The surface this binder covers on its target, a lipoprotein, is part greasy and part polar. A run of strand offers oily side chains and exposed backbone, one loop beside it mixes charged, polar and oily groups, and a second loop adds a small hydrophobic contact. The binder is a 70-residue minibinder that lays two helices across this patch. When a mutation is said here to affect binding, that is a computer's prediction; the structures are computed too, and nothing has been measured.

Target sequence: MKKLLVIAALLSLTACSKVSIENYEKISVGMEKAELEKVLGSADSCEEKTLHTNCVWGNESKNITVTLVSDRVTLFSKKGL
Starting binder sequence: EEEEEEEEDIIIEVMKTIADIIAEAIKKARRALRDGRSPREVLRELREIIAALAINMKRLFENLEEEEED

In silico complex, binder last:
């Protein structure tokens, strides 16, 4: 019983840890947002502007930032990875 | 002998992807102007998108140089 609760908590934390160099290397220009979210999970934040959207995964010290135009990856960058 | 064609196909596909993104940005820009958005604001965002694409081209160029040394 207690071991199952600890395992469930750890799995929840690891699901939020998709920000990694391995996953960053799977991103490419032109990738659709749906596919991008299969790789990184749901974005932690997105700022929608008139022509493009900037989405961020991670925190200030370790993150991946992606710029999307019409749901297509236009730029991607990393920090701390 | 035929390996050069594969590299040309990759470059052409990258160029097509970039062109598609630019075309989509222009379509969104036309809609935004029709909806009454400031032309200055629209051009500023378009410039940002073009700058982002230029960064991607620079990255591709650098990767090709590293492979040539091998």
């Amino acid at each position: 019983m207690k071991k199952l609760l600890v395992i469930a908590a750890l799995l929840s934390l690891t699901a939020c840890s998709k920000v990694s160099i391995e996953n960053y290397e799977k991103i490419s220009v032109g990738m659709e947002k749906a596919e991008l979210e299969k790789v990184l999970g749901s974005a932690d934040s997105c700022e929608e502007k008139t022509l493009h959207t900037n989405c961020v995964w991670g925190n200030e010290s370790k993150n991946i930032t992606v710029t999307l135009v019409s749901d297509r990856v236009t730029l991607f960058s990393k920090k701390g990875l | 002998e035929e390996e050069e064609e594969e590299e040309e196909d990759i470059i052409i596909e990258v160029m097509k992807t970039i062109a598609d993104i630019i075309a989509e940005a222009i379509k969104k820009a036309r809609r935004a102007l029709r909806d009454g958005r400031s032309p200055r604001e629209v051009l500023r965002e378009l410039r940002e998108i073009i700058a982002a694409l230029a960064i991607n081209m620079k990255r591709l160029f650098e990767n090709l140089e590293e492979e040539e040394e091998d």

In the starting model, the binder's first helix sets T17 against the target's V29, I21 against V69 and T74, and K28 and A29 against L51, while D20 forms a salt bridge with R72. On the second helix, E45 packs on K49, T50, L51 and H52 and hydrogen-bonds within that loop. I49 packs on L51, H52 and V69, A52 and I55 pack on L75, and N56 and R59 hydrogen-bond to strand backbone. Each variant below is compared with the current lead, and its mutations are carried forward only if it is predicted to do better.

Q: R37 lies in the loop between the binder's helices, and E48 on the second helix. Does R37Q with E48L reduce the binder's predicted affinity for the target?

A: No, predicted affinity seems steady, so the starting design remains the current lead. R37 only grazes the target's T50, whereas Q37 hydrogen-bonds to it. E48 has a slight contact with H52 that L48 doesn't keep, and E45 loses its hydrogen bond to the T50 side chain. The gain and the losses may roughly cancel.

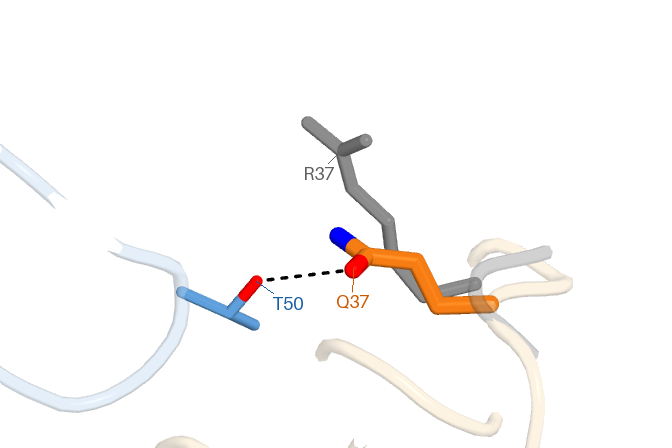
R37Q in close-up, with the old side chain in gray, the new one in orange and the target's T50 in blue. Only one of the repeated predictions is pictured each time, with dashes for its possible hydrogen bonds; the text follows the consensus of the predictions, so the two can differ.

Q: Describe the predicted binding consequence of the E45D + R59Q variant, which alters two polar residues on helix 2.

A: Decline. E45 packs along the target's K49–H52 loop and hydrogen-bonds to T50, L51 and H52, while R59 hydrogen-bonds to the backbone of F76. The variant's modelled pose is too uncertain to show what replaces these contacts. Aspartate keeps the negative charge but is shorter, which may weaken its hold on the loop. The lead is unchanged.

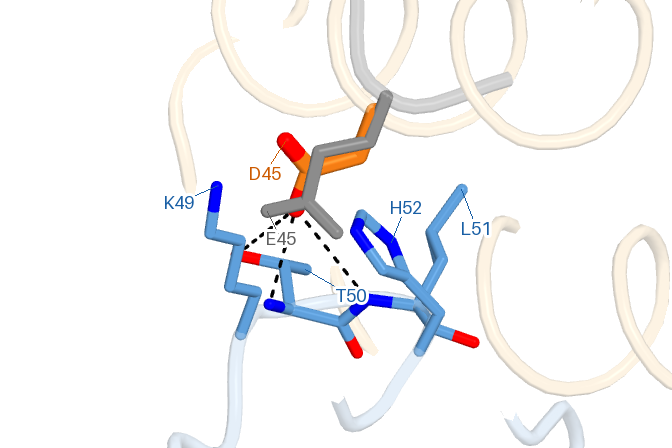
E45D in close-up, with the target's K49, T50, L51 and H52.

Q: Would you expect K28L and E45L, one on each helix, to help this binder engage the target?

A: No, the pair is predicted to hinder engagement badly, and it is not kept. K28 packs on the target's L51 and S70, and E45 has the loop contacts just described. No new contacts can be read with confidence. Leucine is oily and uncharged, so at position 45 it can't replace glutamate's hydrogen bonds or its charge beside K49, a likely part of the problem.

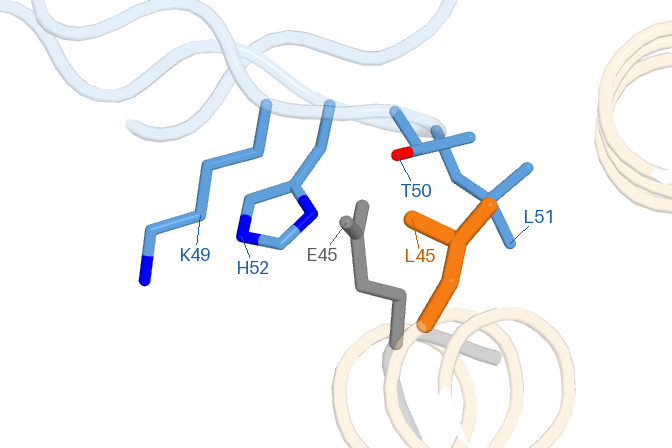
E45L laid onto the earlier design's pose, with the target's K49, T50, L51 and H52.

Q: Does E45D with A52G, both on helix 2, reduce the binder's predicted affinity?

A: Yes, predicted affinity seems to decrease, and the lead stands. E45 again gives up its place on the K49–H52 loop, and A52 its packing on the target's L75, with no dependable pose to show the result. Glycine has no side chain to pack with and tends to loosen helices, so either mutation could contribute.

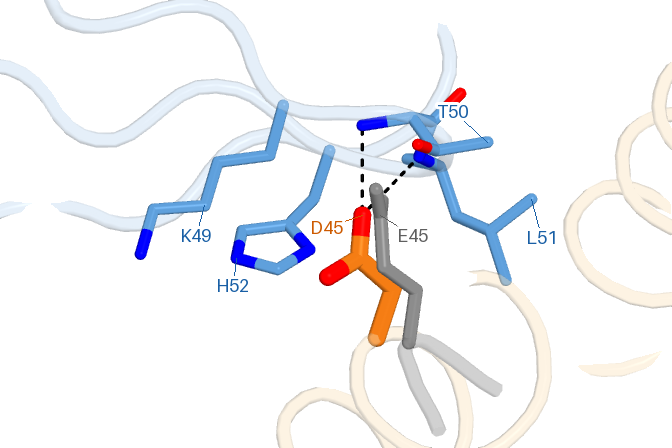
The E45D site in the variant that also carries A52G, with the target's K49, T50, L51 and H52.

Q: V14 is on helix 1 and N56 on helix 2. What is the predicted binding consequence of V14Q with N56S?

A: Improvement. Both mutations are carried forward in a new current lead. V14 has no steady contact, and Q14 only brushes the target's V29. S56 gives up N56's packing on V29 but keeps the hydrogen bond to the backbone of T74. E45 also gains a hydrogen bond to the backbone of H52. These small shifts don't show which mutation helps.

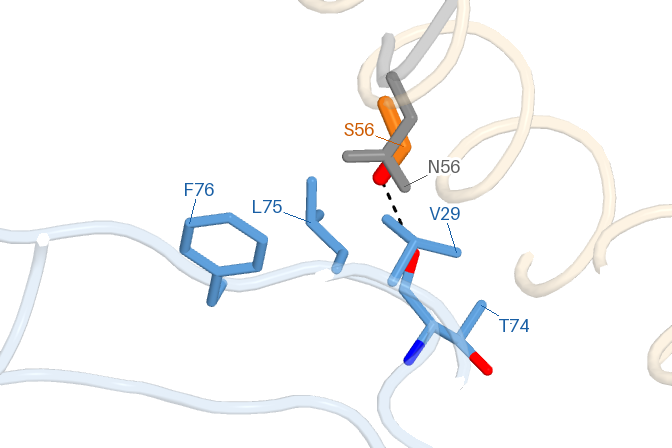
N56S in close-up, with the target's V29, T74, L75 and F76.

Q: Would you expect I21M and E24T, neighbours on helix 1, to help the binder engage the target?

A: No, they are predicted to hinder engagement, so neither is kept. I21 packs on the target's V69 and T74; M21 shifts to R72, V73 and T74. E24 packs on S70, while T24 makes only light contact with V69 and S70. T17 also loses its packing on V29. Methionine is oily too, but its shape differs, and the fit here may suffer.

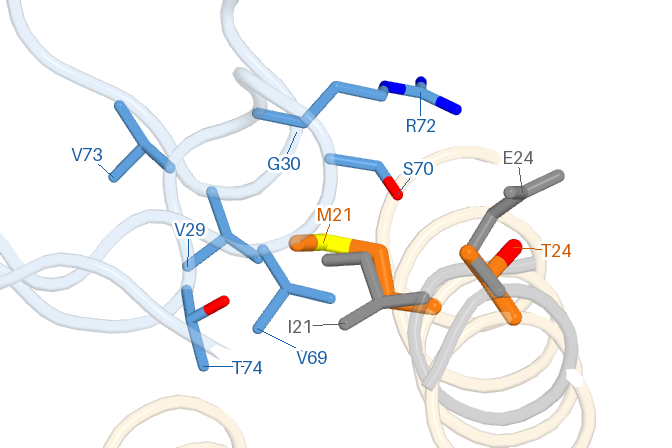
I21M and E24T in close-up, with the target's V29, G30, V69, S70, R72, V73 and T74.

Q: Does I21L on helix 1, joined by R59Y on helix 2, reduce predicted affinity?

A: Yes, predicted affinity seems to decrease, and the lead is unchanged. L21 packs on the target's R72 instead of V69 and T74, and Y59 has no steady contact where R59 hydrogen-bonds to the backbone of F76. Leucine is as oily as isoleucine but branches differently, which may be enough to move the contact. The R59 loss could matter too.

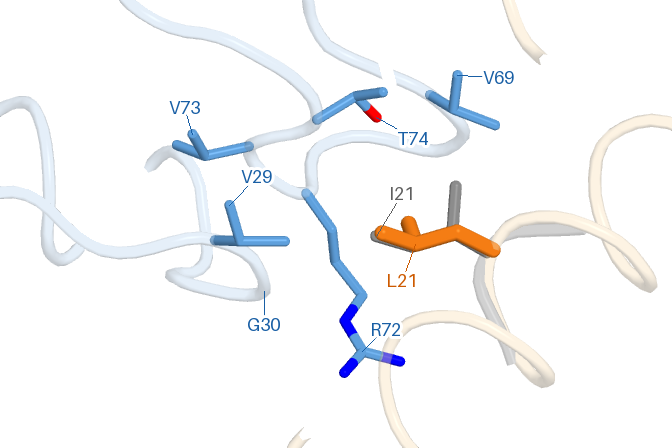
I21L in close-up, with the target's V29, G30, V69, R72, V73 and T74.

Q: What verdict describes the predicted effect of E45A with I55L on helix 2?

A: Decline. The variant is set aside. A45 still packs on the target's T50 and L51 but loses K49, H52 and every hydrogen bond E45 makes. L55 packs on L75 just as I55 does. E41 picks up a hydrogen bond to T50, apparently too little to compensate. Alanine's small, nonpolar side chain can't do glutamate's polar work.

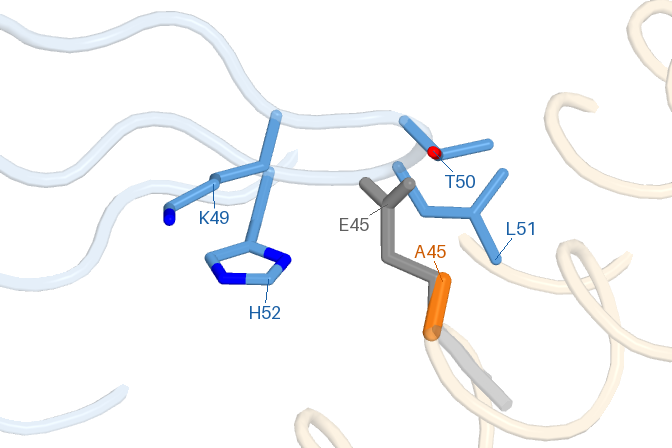
E45A in close-up, with the target's K49, T50, L51 and H52.

Q: Would you expect I21S on helix 1 and S56M on helix 2 to help engagement?

A: No, they are predicted to hinder it severely, and the lead stays put. S21 has only light contact with the target's V69, V73 and T74. M56 packs on L75 and F76 but loses S56's hydrogen bond to the backbone of T74. Contacts made by D20, I55 and R59 vanish as well. Small, polar serine is a poor match for an oily site, though M56 may share the blame.

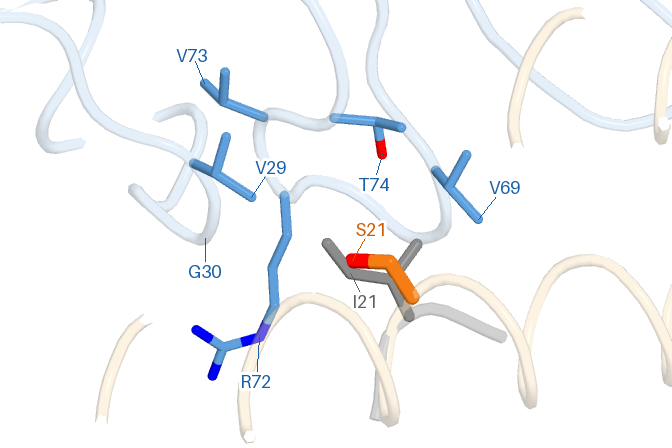
I21S in close-up, with the target's V29, G30, V69, R72, V73 and T74.

Q: E1 is at the binder's loose N-terminus, and R37 is in the loop between the helices. Does E1S with R37H reduce predicted affinity?

A: No, predicted affinity seems to increase, and both mutations join the current lead. Position 1 has no steady contact before or after. R37 barely meets the target's T50, whereas H37 packs on it. Histidine's compact, flat ring may suit this spot better than arginine's long chain, though the two mutations weren't separated.

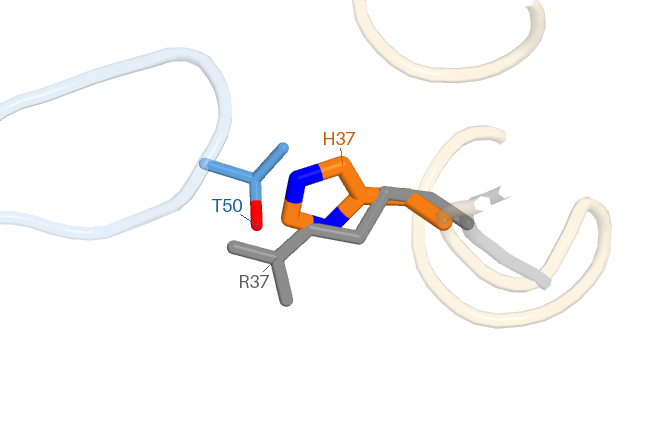
R37H in close-up, with the target's T50.

Q: Describe the predicted binding consequence of I10Y with T17S, both on helix 1.

A: None. The current lead remains as it was. Position 10 has no steady contact with either residue, and S17 packs on the target's V29 as T17 does. New hydrogen bonds from E24 to S70 and from R59 to S77 bring no predicted benefit, and the contacts don't explain why.

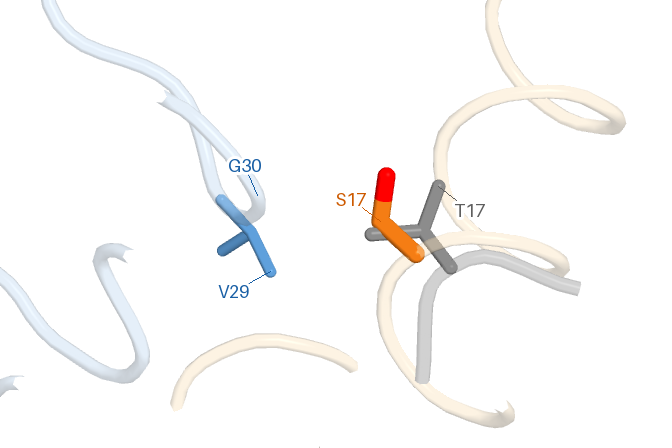
T17S in close-up, with the target's V29 and G30.

Q: Would you expect V42A and E45R, close together on helix 2, to help the binder engage?

A: No, they are predicted to hinder engagement severely, so neither is adopted. V42 has only a slight contact with the target's L51, while E45 has its full set of packing and hydrogen bonds on the K49–H52 loop. The new pose can't be trusted in detail. E45R swaps a negative charge for a positive one near positively charged K49, so repulsion is a reasonable suspicion.

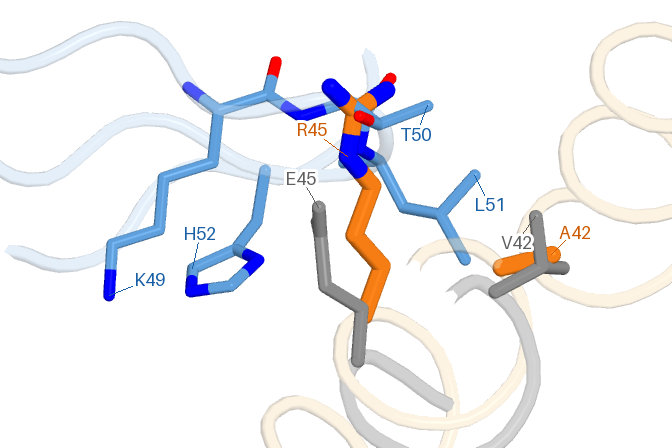
E45R and V42A laid onto the earlier design's pose, with the target's K49, T50, L51 and H52.

Q: Does H37L in the loop, with I49H on helix 2, reduce predicted affinity?

A: Yes, predicted affinity seems to fall sharply, and the lead holds. H37 packs on the target's T50, and I49 on L51, H52 and V69. The model gives no reliable replacement contacts. Histidine is more polar than isoleucine and probably suits the oily L51 and V69 less well, but H37L may add to the damage.

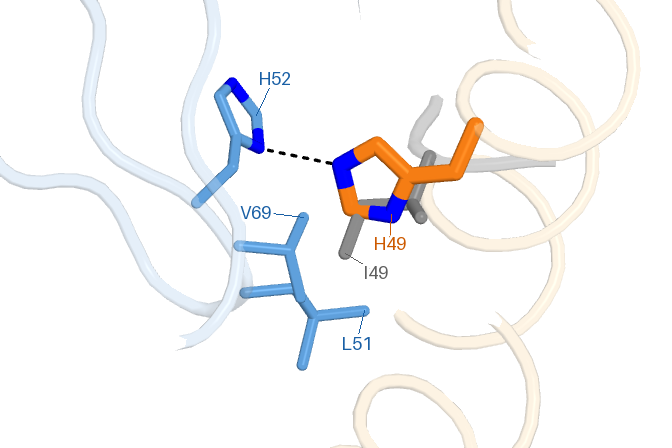
I49H in close-up, with the target's L51, H52 and V69.

Q: What is the predicted binding consequence of H37S with E45T?

A: Decline. Neither mutation is kept. S37 only skims the target's T50, on which H37 packs. T45 still packs on T50, L51 and H52 but loses K49 and all of E45's hydrogen bonds. Threonine is polar, but it is shorter than glutamate and uncharged, which may explain part of the loss.

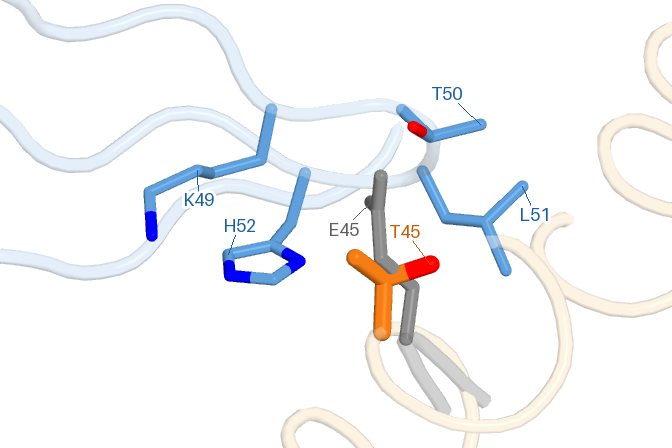
E45T in close-up, with the target's K49, T50, L51 and H52.

Q: Would you expect K28L on helix 1 with R59N on helix 2 to help engagement?

A: No, engagement is predicted to be unaffected, and the lead is retained. L28 packs on the target's L51 just as K28 does, an easy match for an oily side chain. N59 has no steady contact, so R59's hydrogen bond to the backbone of F76 is gone, apparently at little cost in this pairing.

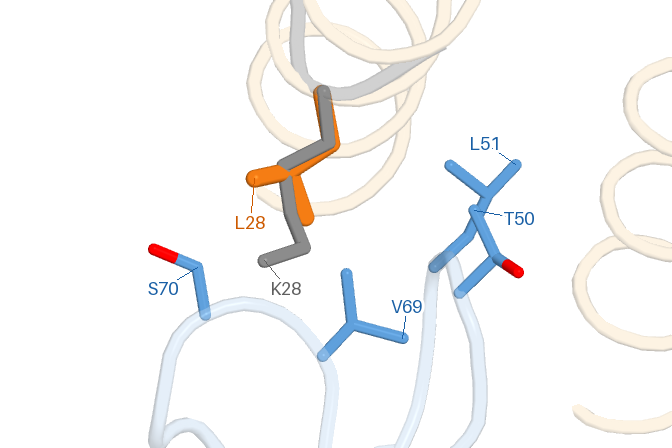
K28L in close-up, with the target's T50, L51, V69 and S70.

Q: Does E45R with I49M, one helical turn apart on helix 2, reduce predicted affinity?

A: Yes, predicted affinity seems to drop steeply, and the lead is unchanged. E45's contacts with the K49–H52 loop and I49's packing on the target's L51, H52 and V69 are both at stake, and no trustworthy pose shows what follows. Arginine again puts positive charge near K49. Methionine is still oily, so the charge reversal looks the likelier culprit, but this pair can't settle it.

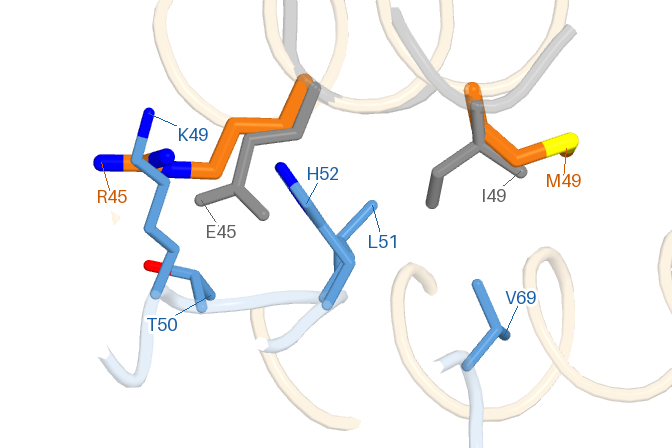
E45R and I49M laid onto the earlier design's pose, with the target's K49, T50, L51, H52 and V69.

Q: Describe the predicted binding consequence of A29S on helix 1 with E45Y on helix 2.

A: Decline, and a large one, so the lead stands. Y45 still packs on the target's K49, T50, L51 and H52 but makes none of E45's hydrogen bonds. S29 only lightly meets L51, on which A29 packs. Tyrosine's bulky ring can cover the loop, yet packing alone seems a poor substitute for glutamate's charge and hydrogen bonding.

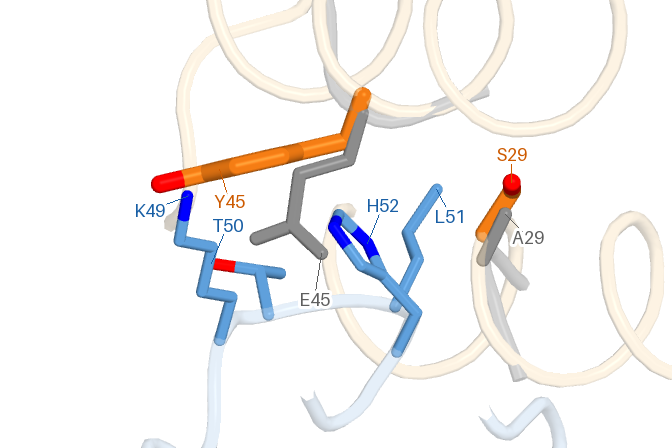
E45Y and A29S in close-up, with the target's K49, T50, L51 and H52.

The overall best design is therefore the lead carrying V14Q, N56S, E1S and R37H, predicted to be far better than the starting binder.

Final binder sequence: SEEEEEEEDIIIEQMKTIADIIAEAIKKARRALRDGHSPREVLRELREIIAALAISMKRLFENLEEEEED

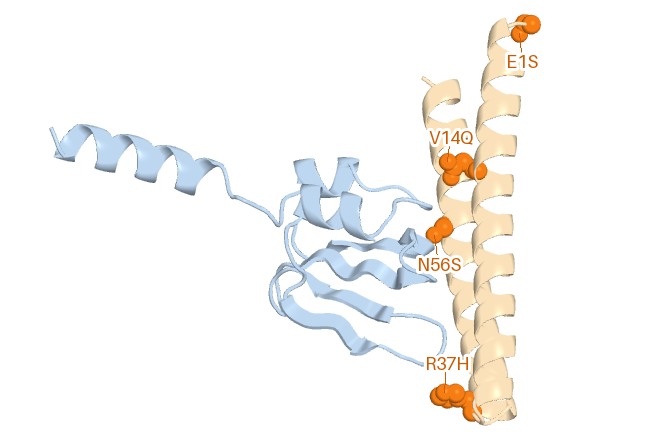
The whole final complex, with the target in pale blue, the binder in pale orange and the side chains that differ from the start as orange spheres.

What does this target want from a binder? Above all, the predictions favor glutamate at position 45, long enough and negatively charged to pack along the target's K49–H52 loop and hydrogen-bond there. Aspartate, alanine, threonine, leucine, tyrosine and arginine all come out worse, with the last three in the variants that fall furthest. Each had a partner mutation, but the pattern is consistent.

Next come the oily contacts. Isoleucine is favored at position 21, facing V69 and T74, over methionine, leucine or serine, and at position 49, against L51, H52 and V69, over histidine or methionine. Those replacements were also paired, so their separate costs are uncertain. Small A29 and A52 fit against L51 and L75, and changing either coincides with a decline, though always alongside a change at E45.

Some positions look more forgiving. Serine at 56 keeps a hydrogen bond to the backbone of T74, position 17 accepts threonine or serine against V29, and position 28 accepts lysine or leucine against L51. Histidine at 37 is favored for packing on T50. R59's hydrogen bond seems dispensable in at least one pairing. The main things to avoid are positive charge beside K49, polar side chains at the oily sites, and giving up E45's hydrogen bonds for packing alone.